Edits to an antibody Fv directed at a DUF1934 domain-containing protein

Target, a DUF1934 domain-containing protein (residues unprefixed): MKRKVKISFQTTTFIQGQQPDAFSFDTEGDLYIKGSASYLRFKETHAHKQDVFSTMKWDGRELMLIRQGTIIMRQSFLAKEETYGRYVTPEASWETKARTDTLLVQLPTGAKQKGRIYVRYQFFLQGQLTGEHEIRLAVERIE

Starting Fv and first parent (heavy chain H:, light chain L:, each numbered sequentially): VH: QITLKESGPTLVKPTQTLTLTCTFSGFSLGLFAVGVSWIRQPPGKALEWLASIELFDLKYYNPSLKSRLTVTKDTSKNQVVLTMTNMDPVDTATYYCARVMRGVMTYWGQGTLVTVSS VL: DIQMTQSPSSLSTSVGDRVTITCRASQDVDNSLAWYQQKPGKAPKLLIYDAKTLFSGVASRFSGSGSGTDFTFTISSLQPEDVATYFCQQSGSESDTFGQGTKLEIK

Structure prediction before any mutation:
């Protein structure tokens, strides 16, 4: 079963000794259930005529982010755990890792019209810590 | 604090290759595309985007200038390098580097004027 | 390439006035439109992206609207520090394209 949603998406980067750096966008997407997992699928806006389509899969414990376009990326999140991912471009492939501090997922299923996703994590590229980040989504059913 | 600074020659002769370096700090790699863009502005004229490079090595070039442009990065030095071949007096401009997110230049360097003349 | 046409090319008005600048794209760019402020001798500064989203730290008197081909930038109450040239920029094509700019002055 597939439902239309509005999404307010924000990502923030935290760097020691600096003001947090945030970037956000609004989009529309689809929320659906397949088996025991919920899927939130949406378009990230155009850059250089490139659409990036994002899927957030939630199984009740693990959040998986998949991004598809010129790049292909996969990253899991589990509360209080380290999880691995991969980032692939036409030229190369990189291993990534997230050390997740906080993970909250409340999808607007059943009678709920509003939901949210929150992830606070440290991010590693090829084993090297690159930064600390936060993802915030506000999700609202429109159908 | 996010900073970017352009460095390189301020005077170049016609036909020579221009090499500019952008040294940056205050932003990091994440799941979402963050990169550096190069933009130029001839005196009194519109801004023109040249090239972008994302921190995962994905590169984009202005199609009208693509054959003349190369962008590379050195992550150990927090630097992005632009090379533009076969310079001509019409290429005289202030050259900027900027942090780019989703095609949007969110923070800009101060710019460096490059003059192309004999 | 997508051509971006700004109007007016210059504007002189009074402190406290509402300012409106328009930008037209030769092709549909959806909401992939940004507005920049450039003061004399300085680099541009991002104000608005995705047509209507204020960038972090930007004053609420600035706003944007539109989609597709017609976009509007508004300053609700002009302040002395808003004297600058304003540029629109599309990012919905292979090449990012800027408008020619609008010079804003105070009477």
């Amino acid at each position: 079963m597939k439902r239309k949603v509005k999404i307010s998406f924000q990502t923030t980067t935290f760097i020691q000794g600096q003001q947090p750096d945030a970037f956000s966008f609004d989009t529309e997407g689809d929320l659906y259930i397949k088996g025991s997992a919920s899927y939130l699928r949406f378009k990230e806006t155009h850059a250089h005529k490139q659409d990036v389509f994002s899927t957030m899969k939630w199984d009740g414990r693990e959040l998986m982010l998949i991004r598809q376009g010129t790049i292909i990326m996969r990253q899991s999140f589990l509360a209080k755990e380290e999880t691995y991912g991969r980032y692939v471009t036409p030229e190369a492939s990189w291993e990534t890792k997230a050390r997740t501090d906080t993970l909250l997922v409340q999808l607007p299923t059943g009678a709920k019209q509003k939901g949210r996703i929150y992830v606070r994590y440290q991010f590693f590229l090829q084993g090297q810590l690159t930064g600390e980040h936060e993802i915030r989504l506000a999700v609202e059913r429109i159908e | 604090q996010i900073t970017l600074k352009e460095s390189g020659p301020t005077l170049v002769k016609p036909t020579q290759t221009l090499t500019l370096t952008c040294t940056f700090s205050g932003f990091s790699l994440g799941l979402f595309a963050v990169g550096v863009s190069w933009i130029r502005q001839p005196p009194g004229k519109a801004l023109e985007w040249l090239a972008s490079i994302e921190l995962f090595d994905l590169k984009y070039y202005n199609p009208s200038l693509k054959s003349r442009l190369t962008v590379t990065k050195d992550t150990s030095k927090n630097q992005v390098v632009l090379t533009m071949t076969n310079m001509d007096p019409v290429d005289t401009a202030t050259y900027y580097c900027a942090r780019v997110m989703r095609g949007v230049m969110t923070y800009w360097g101060q710019g460096t004027l490059v003059t192309v003349s004999s | 390439d997508i051509q971006m046409t700004q109007s007016p090319s210059s504007l002189s008005t009074s402190v406290g006035d509402r300012v409106t600048i328009t930008c037209r794209a030769s092709q549909d760019v959806d909401n992939s439109l940004a507005w920049y402020q450039q003061k004399p001798g300085k680099a541009p500064k991002l104000l608005i992206y995705d047509a209507k989203t204020l960038f972090s730290g930007v004053a609420s008197r600035f706003s944007g609207s539109g989609s597709g081909t017609d976009f509007t930038f508004t300053i609700s109450s002009l302040q002395p520090e808003d004297v600058a040239t304003y540029f629109c920029q599309q990012s919905g094509s292979e090449s990012d394209t800027f408008g020619q700019g609008t010079k804003l002055e105070i009477k």

All structures and effects on binding described here are computed estimates, not measurements.

Variant 1. H:D57E/L:D96E lengthens two acidic side chains. H:D57 in CDR-H2 rests against target W94, near the like-charged E91, and L:D96 in CDR-L3 grazes H48. Versus the parent, this variant is predicted to be much the weaker binder. It cannot be placed reliably on the target, so contacts offer no explanation. The parent is retained.

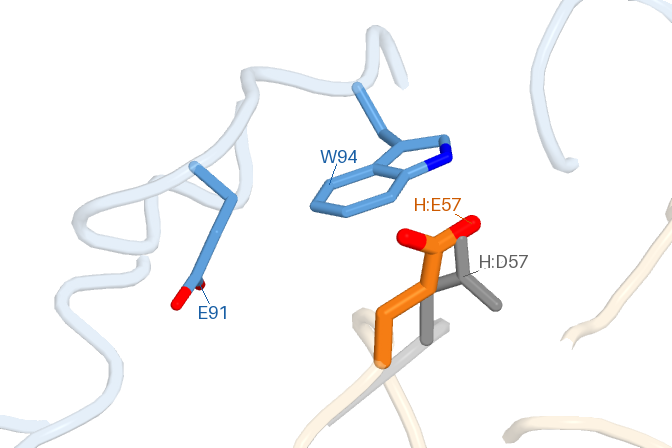
H:D57E near target E91 and W94, with the old side chain gray, the new one orange and target residues blue. Each close-up shows one of several predicted models, with close polar atoms joined by dashes; the text goes by what most predictions agree on, which may be fewer bonds.

Variant 2. H:F27V/H:Y107R replaces aromatics in CDR-H1 and CDR-H3 that lightly touch I15 and D21, respectively. The pair makes for a far worse predicted binder and is dropped. H:R107 forms a salt bridge with D21, but the Fv shifts and CDR-H1 loses hydrogen bonds to T130 and H133. The rings may support the loops from within.

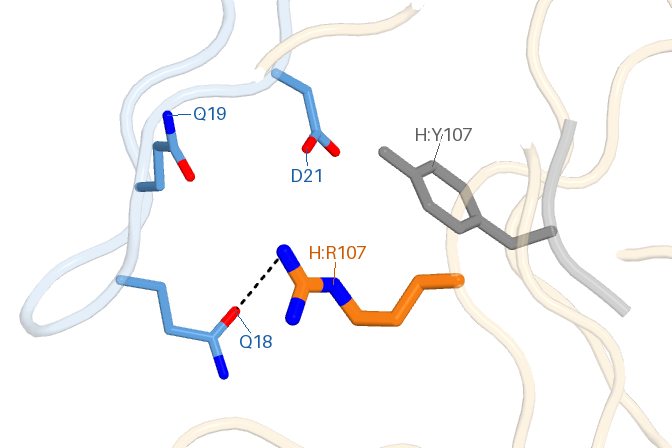
H:Y107R with target Q18, Q19 and D21.

Variant 3. H:L29Q/L:D50S alters a CDR-H1 leucine lying against L125 and T130, and a CDR-L2 aspartate skirting S24, F25 and T45. So edited, the Fv is expected to bind about as strongly, and the parent stays. H:Q29 keeps T130 but loses L125 and a backbone hydrogen bond to H133. A new salt bridge from H:R102 to E44 may compensate.

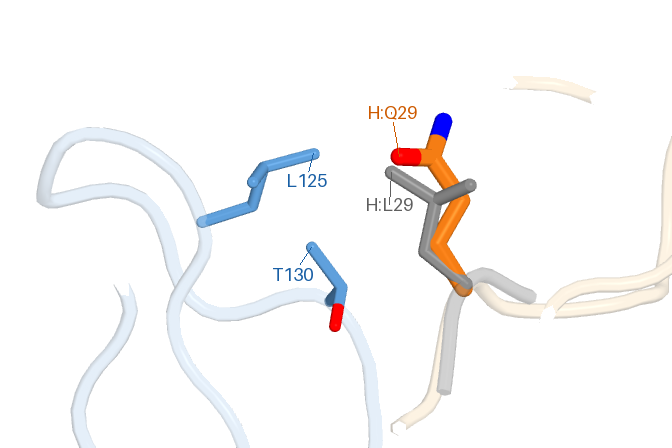
H:L29Q with target L125 and T130.

Variant 4. H:E54Y/H:R102Y introduces two tyrosines. H:E54 in CDR-H2 grazes Y87, while H:R102 in CDR-H3 lies against F23 and F25 and hydrogen-bonds to T45. The edits produce a predicted gain in binding and are carried forward. In a shifted pose, H:Y54 meets H46 and H48, and H:Y102 keeps both phenylalanines while hydrogen-bonding to E44. Tyrosine plausibly suits these mixed aromatic and polar surfaces, although neither edit is tested alone.

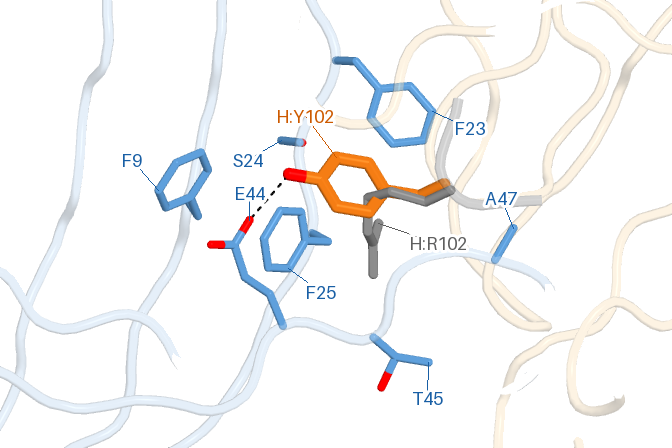
H:R102Y with target residues including F23, F25, E44 and T45.

Variant 5. H:L55M/H:L58N changes two CDR-H2 leucines, the first marginally touching Y87 and the second resting on I71. Once both edits are in the sequence, computed affinity is higher, and this becomes the parent. H:M55 reaches F123 and L125, while H:N58 keeps I71 and hydrogen-bonds to H48. H:F32 also gains A47, H48 and Y87, so the benefit may be spread across both loops.

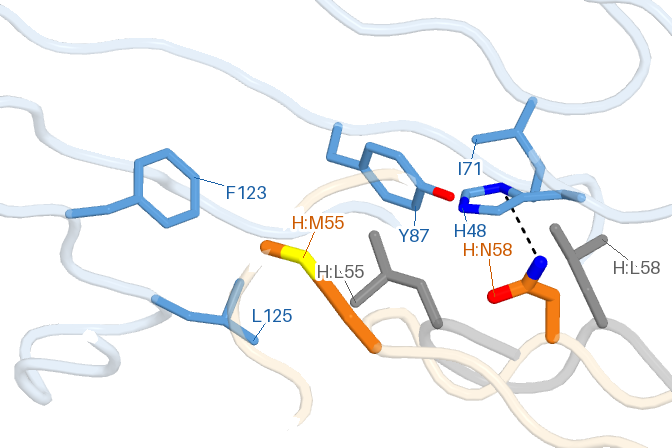
H:L55M/H:L58N with target H48, I71, Y87, F123 and L125.

Variant 6. L:V29I/L:S93Y enlarges a CDR-L1 valine without stable target contact and a CDR-L3 serine that brushes K49. With the parent as baseline, the pair lowers predicted affinity and is discarded. L:Y93 lies against K49 and makes a backbone hydrogen bond with H48, but H:F32 loses A47 and H48. The light chain may gain its hold on this target loop at the heavy chain's expense.

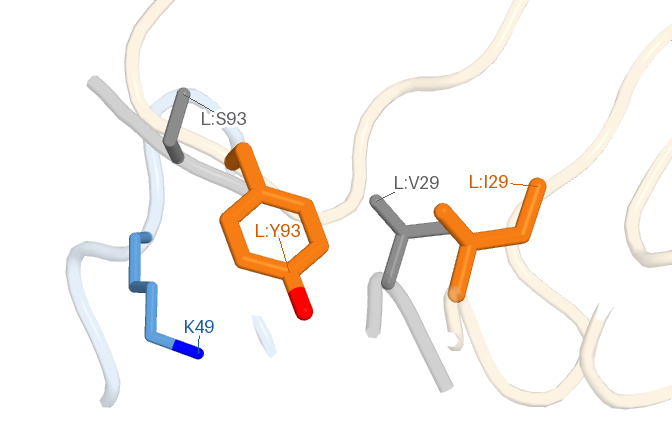
L:V29I/L:S93Y with target K49.

Variant 7. L:V29I/L:D30K changes two CDR-L1 residues, neither in steady contact with the target. The variant is predicted to bind about as well as the parent, which is retained. L:K30 sits near the like-charged K43, apparently at little cost, perhaps because flexible lysines can turn toward solvent.

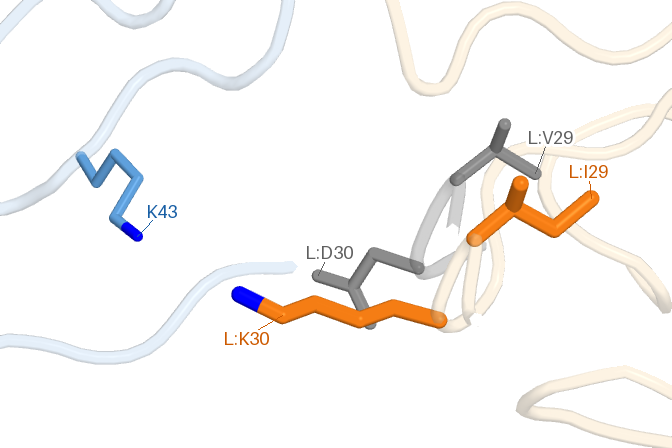
L:V29I/L:D30K with target K43.

Variant 8. H:G30L/L:D30K repeats the lysine edit and adds a side chain to a CDR-H1 glycine whose backbone hydrogen-bonds to T130. This makes for a better predicted binder, and both edits are kept. H:L30 nestles against L125 and T130, H:F56 gains I71 and T89, and L:K30 again lies near K43. Since variant 7 carries L:D30K without benefit, the leucine's added nonpolar contact is the likelier cause.

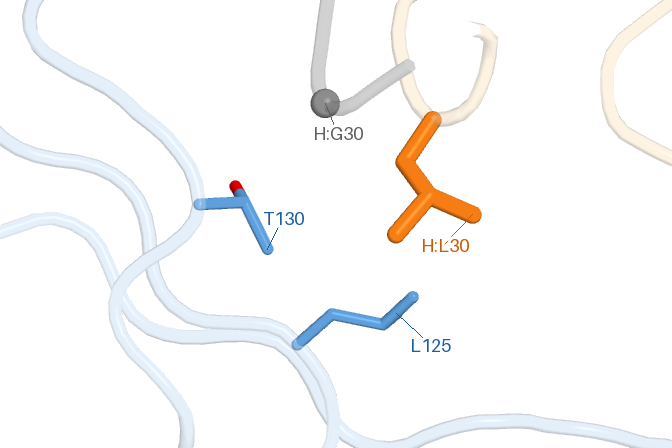
H:G30L with target L125 and T130.

Variant 9. L:S32D/L:S91D replaces serines in CDR-L1 and CDR-L3 that hydrogen-bond to H46, the latter through a backbone bond. The edited Fv is expected to bind far less strongly and is set aside. Both bonds persist, but H:F32 loses A47, and H:A33 loses its contact with A47 and its bond to H48. Two added carboxylates, costly to bury, may unsettle the seating of this target loop.

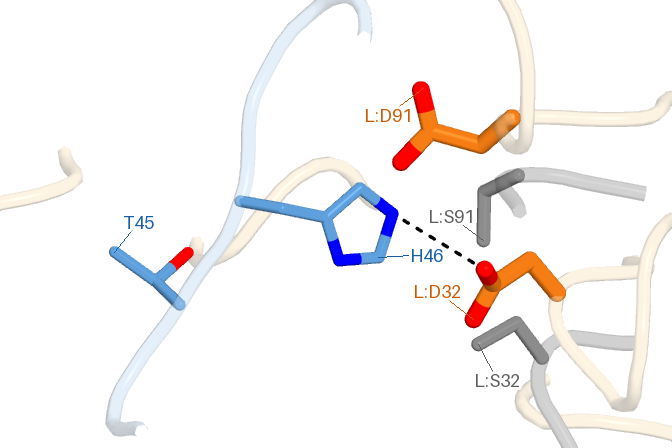
L:S32D/L:S91D with target T45 and H46.

Variant 10. H:L30N/H:M55Y alters the leucine against L125 and T130 and the methionine now resting on Y87. Introduced into the parent, the edits produce a large predicted loss in binding and are not kept. H:N30 contacts T130 and H133, while H:Y55 meets L125 and hydrogen-bonds to T130. These contacts apparently fail to offset a looser hold of H:F32 and H:A33 on the loop around A47.

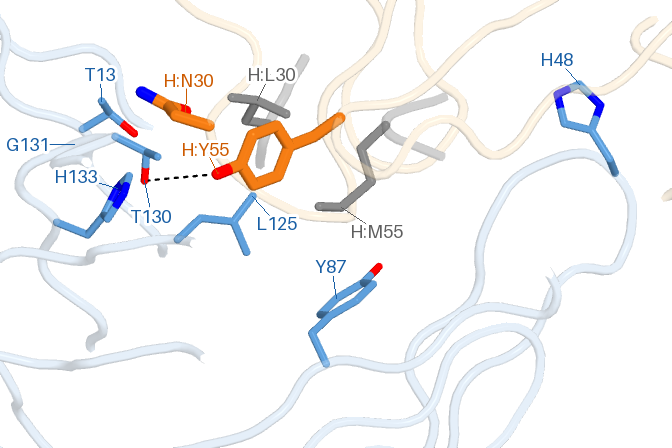
H:L30N/H:M55Y with target residues including Y87, L125, T130 and H133.

Variant 11. H:A33G/L:E94Q removes a methyl group and a charge. H:A33 in CDR-H1 touches A47 and has a backbone hydrogen bond to H48; L:E94 in CDR-L3 has one to K49. With both edits present, computed affinity is much lower, so the parent stands. L:Q94 keeps its bond, but H:G33 only skims A47 and H48, and L:S32 loses its bond to H46. Glycine's flexibility and the missing negative charge near K49 could both contribute.

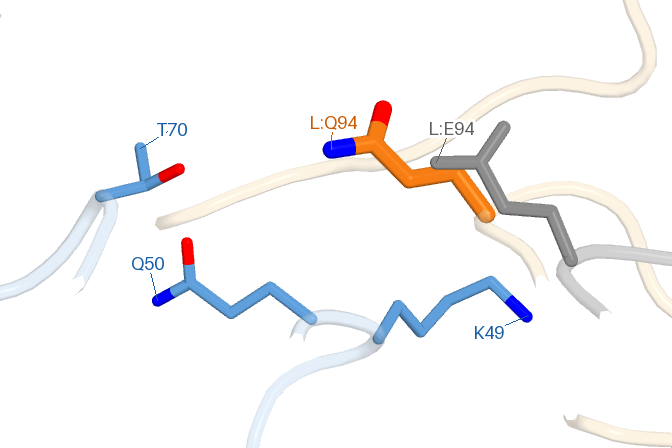
L:E94Q with target K49, Q50 and T70.

Variant 12. H:S52D/H:Y102F changes a CDR-H2 serine grazing K49 and the tyrosine that contacts F23, F25 and A47 and hydrogen-bonds to E44. The pair sharply lowers predicted affinity and is dropped. The pose shifts, and H:F102 retains F23 and F25 and meets H46 but cannot hydrogen-bond to E44. H:D52 finds no steady partner. Either the missing hydroxyl or the added charge could be responsible.

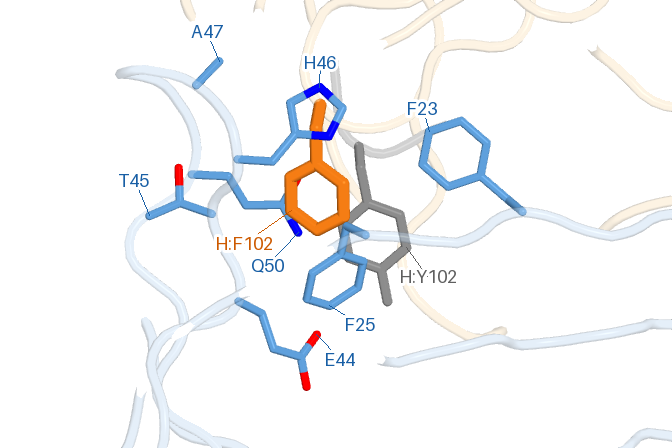
H:Y102F with target residues including F23, F25, E44 and H46.

Variant 13. H:Y102L/L:D96L replaces the same tyrosine and a CDR-L3 aspartate now salt-bridged to K49. Versus the parent, the variant is predicted to be a far weaker binder and is discarded. No reliable pose emerges to explain this, although leucine can supply neither polar interaction.

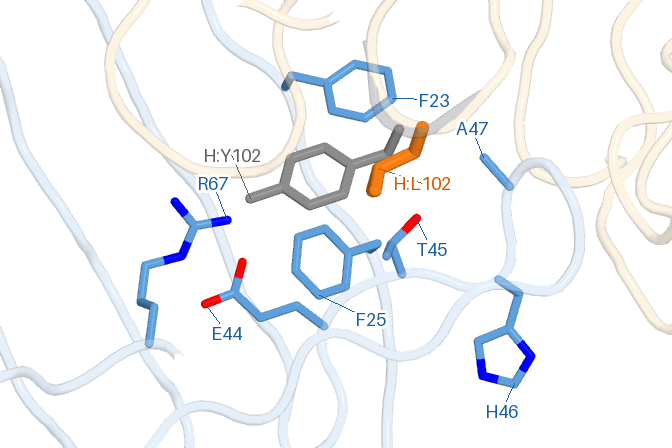
H:Y102L with target residues including F23, F25, E44 and A47.

Variant 14. H:M105L/L:F55Y makes conservative changes in CDR-H3 and CDR-L2, at positions lacking stable target contact. The result is a better predicted binder, which becomes the parent. H:L105 stays off the target, L:Y55 just reaches F23, and L:E94 gains contact with Q50. These small differences do not clearly explain the gain.

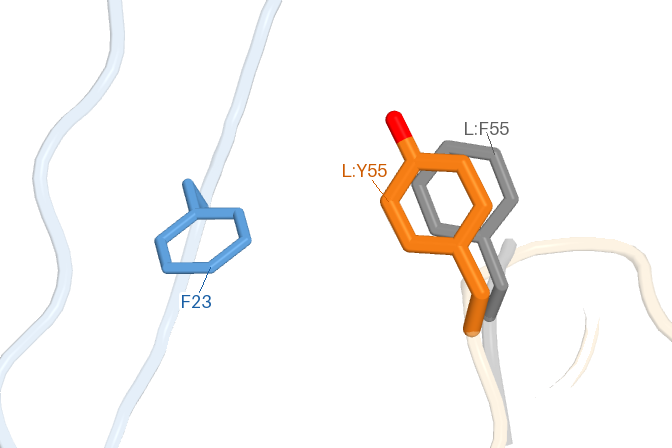
L:F55Y with target F23.

Variant 15. H:L31N/H:Y102V exchanges a CDR-H1 leucine resting on H133 and, again, the tyrosine beside F23, F25 and E44. So edited, the Fv is expected to bind much less strongly, and neither edit is kept. Its placement is too uncertain to assign contacts, but the loss of nonpolar surface at both sites is a plausible cause.

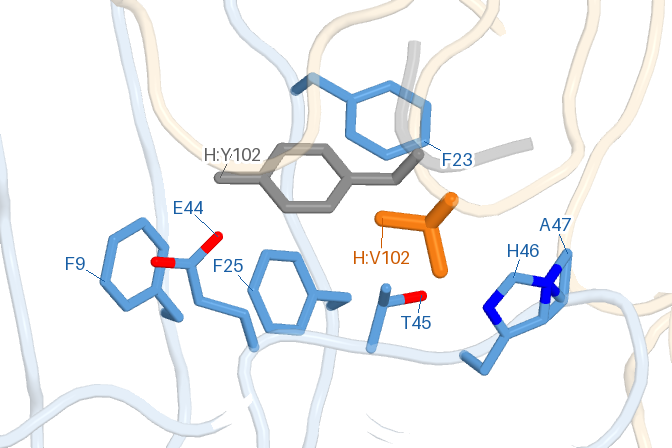
H:Y102V with target residues including F23, F25, E44 and A47.

Variant 16. H:Y54N/H:R99M replaces the tyrosine against H48 and K49 and a CDR-H3 arginine salt-bridged to D21. The edits produce a large computed loss in binding, leaving the parent in place. H:N54 still touches H48 and hydrogen-bonds to its backbone, whereas H:M99 makes no lasting contact and the pose shifts. The broken salt bridge may matter, but its effect cannot be separated from that of the lost ring.

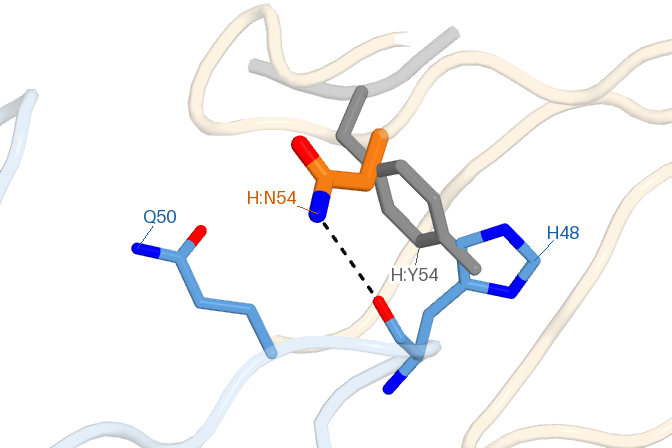
H:Y54N with target H48 and Q50, the old binder superposed on the new pose.

Variant 17. H:Y54L/H:N58L changes that same CDR-H2 tyrosine and the asparagine hydrogen-bonded to H48. Once both leucines are in the sequence, predicted affinity is essentially unchanged, and the parent is retained. Both lie against H48, and H:L58 also meets T70 and I71. Nonpolar contact apparently substitutes for the ring and the hydrogen bond.

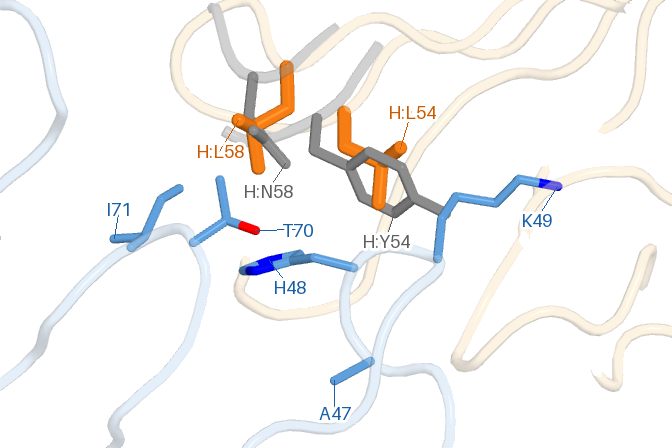
H:Y54L/H:N58L with target A47, H48, K49, T70 and I71.

The best design overall is variant 14, which carries H:G30L/H:E54Y/H:L55M/H:L58N/H:R102Y/H:M105L/L:D30K/L:F55Y. It is predicted to bind far better than the starting Fv, and its interface is modelled with confidence.

Final sequence: VH: QITLKESGPTLVKPTQTLTLTCTFSGFSLLLFAVGVSWIRQPPGKALEWLASIYMFDNKYYNPSLKSRLTVTKDTSKNQVVLTMTNMDPVDTATYYCARVMYGVLTYWGQGTLVTVSS VL: DIQMTQSPSSLSTSVGDRVTITCRASQDVKNSLAWYQQKPGKAPKLLIYDAKTLYSGVASRFSGSGSGTDFTFTISSLQPEDVATYFCQQSGSESDTFGQGTKLEIK

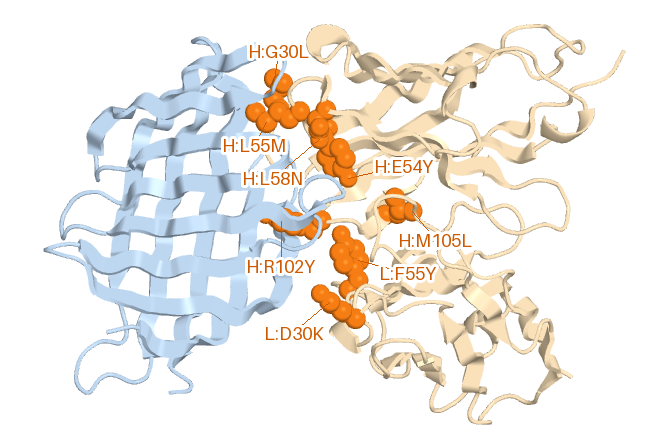
The final complex, with the target pale blue, the binder pale orange and side chains that differ from the start as orange spheres.

The predictions favor a binder that grips the target loop from H46 to K49 with both chains. This means an aromatic H:F32 and a small H:A33 against A47 and H48, neutral L:S32 and L:S91 at H46, and an acidic L:D96 opposite K49. H:54 and H:58 accept either tyrosine with asparagine or two leucines.

They also favor tyrosine at H:102, with its ring against F23 and F25 and its hydroxyl available to E44, and arginine at H:99 opposite D21. Nonpolar H:L30, H:M55 and H:F56 suit the surface formed by Y87, W94, L125 and T130.

Because the edits come in pairs, single-position rules remain inferences. The predictions disfavor replacing H:Y102 or H:R99, placing asparagine at H:30 or H:31, and adding acids beside H46. They also argue against new contacts that pull H:F32 or H:A33 away from A47, a loss seen only in variants with lower predicted affinity.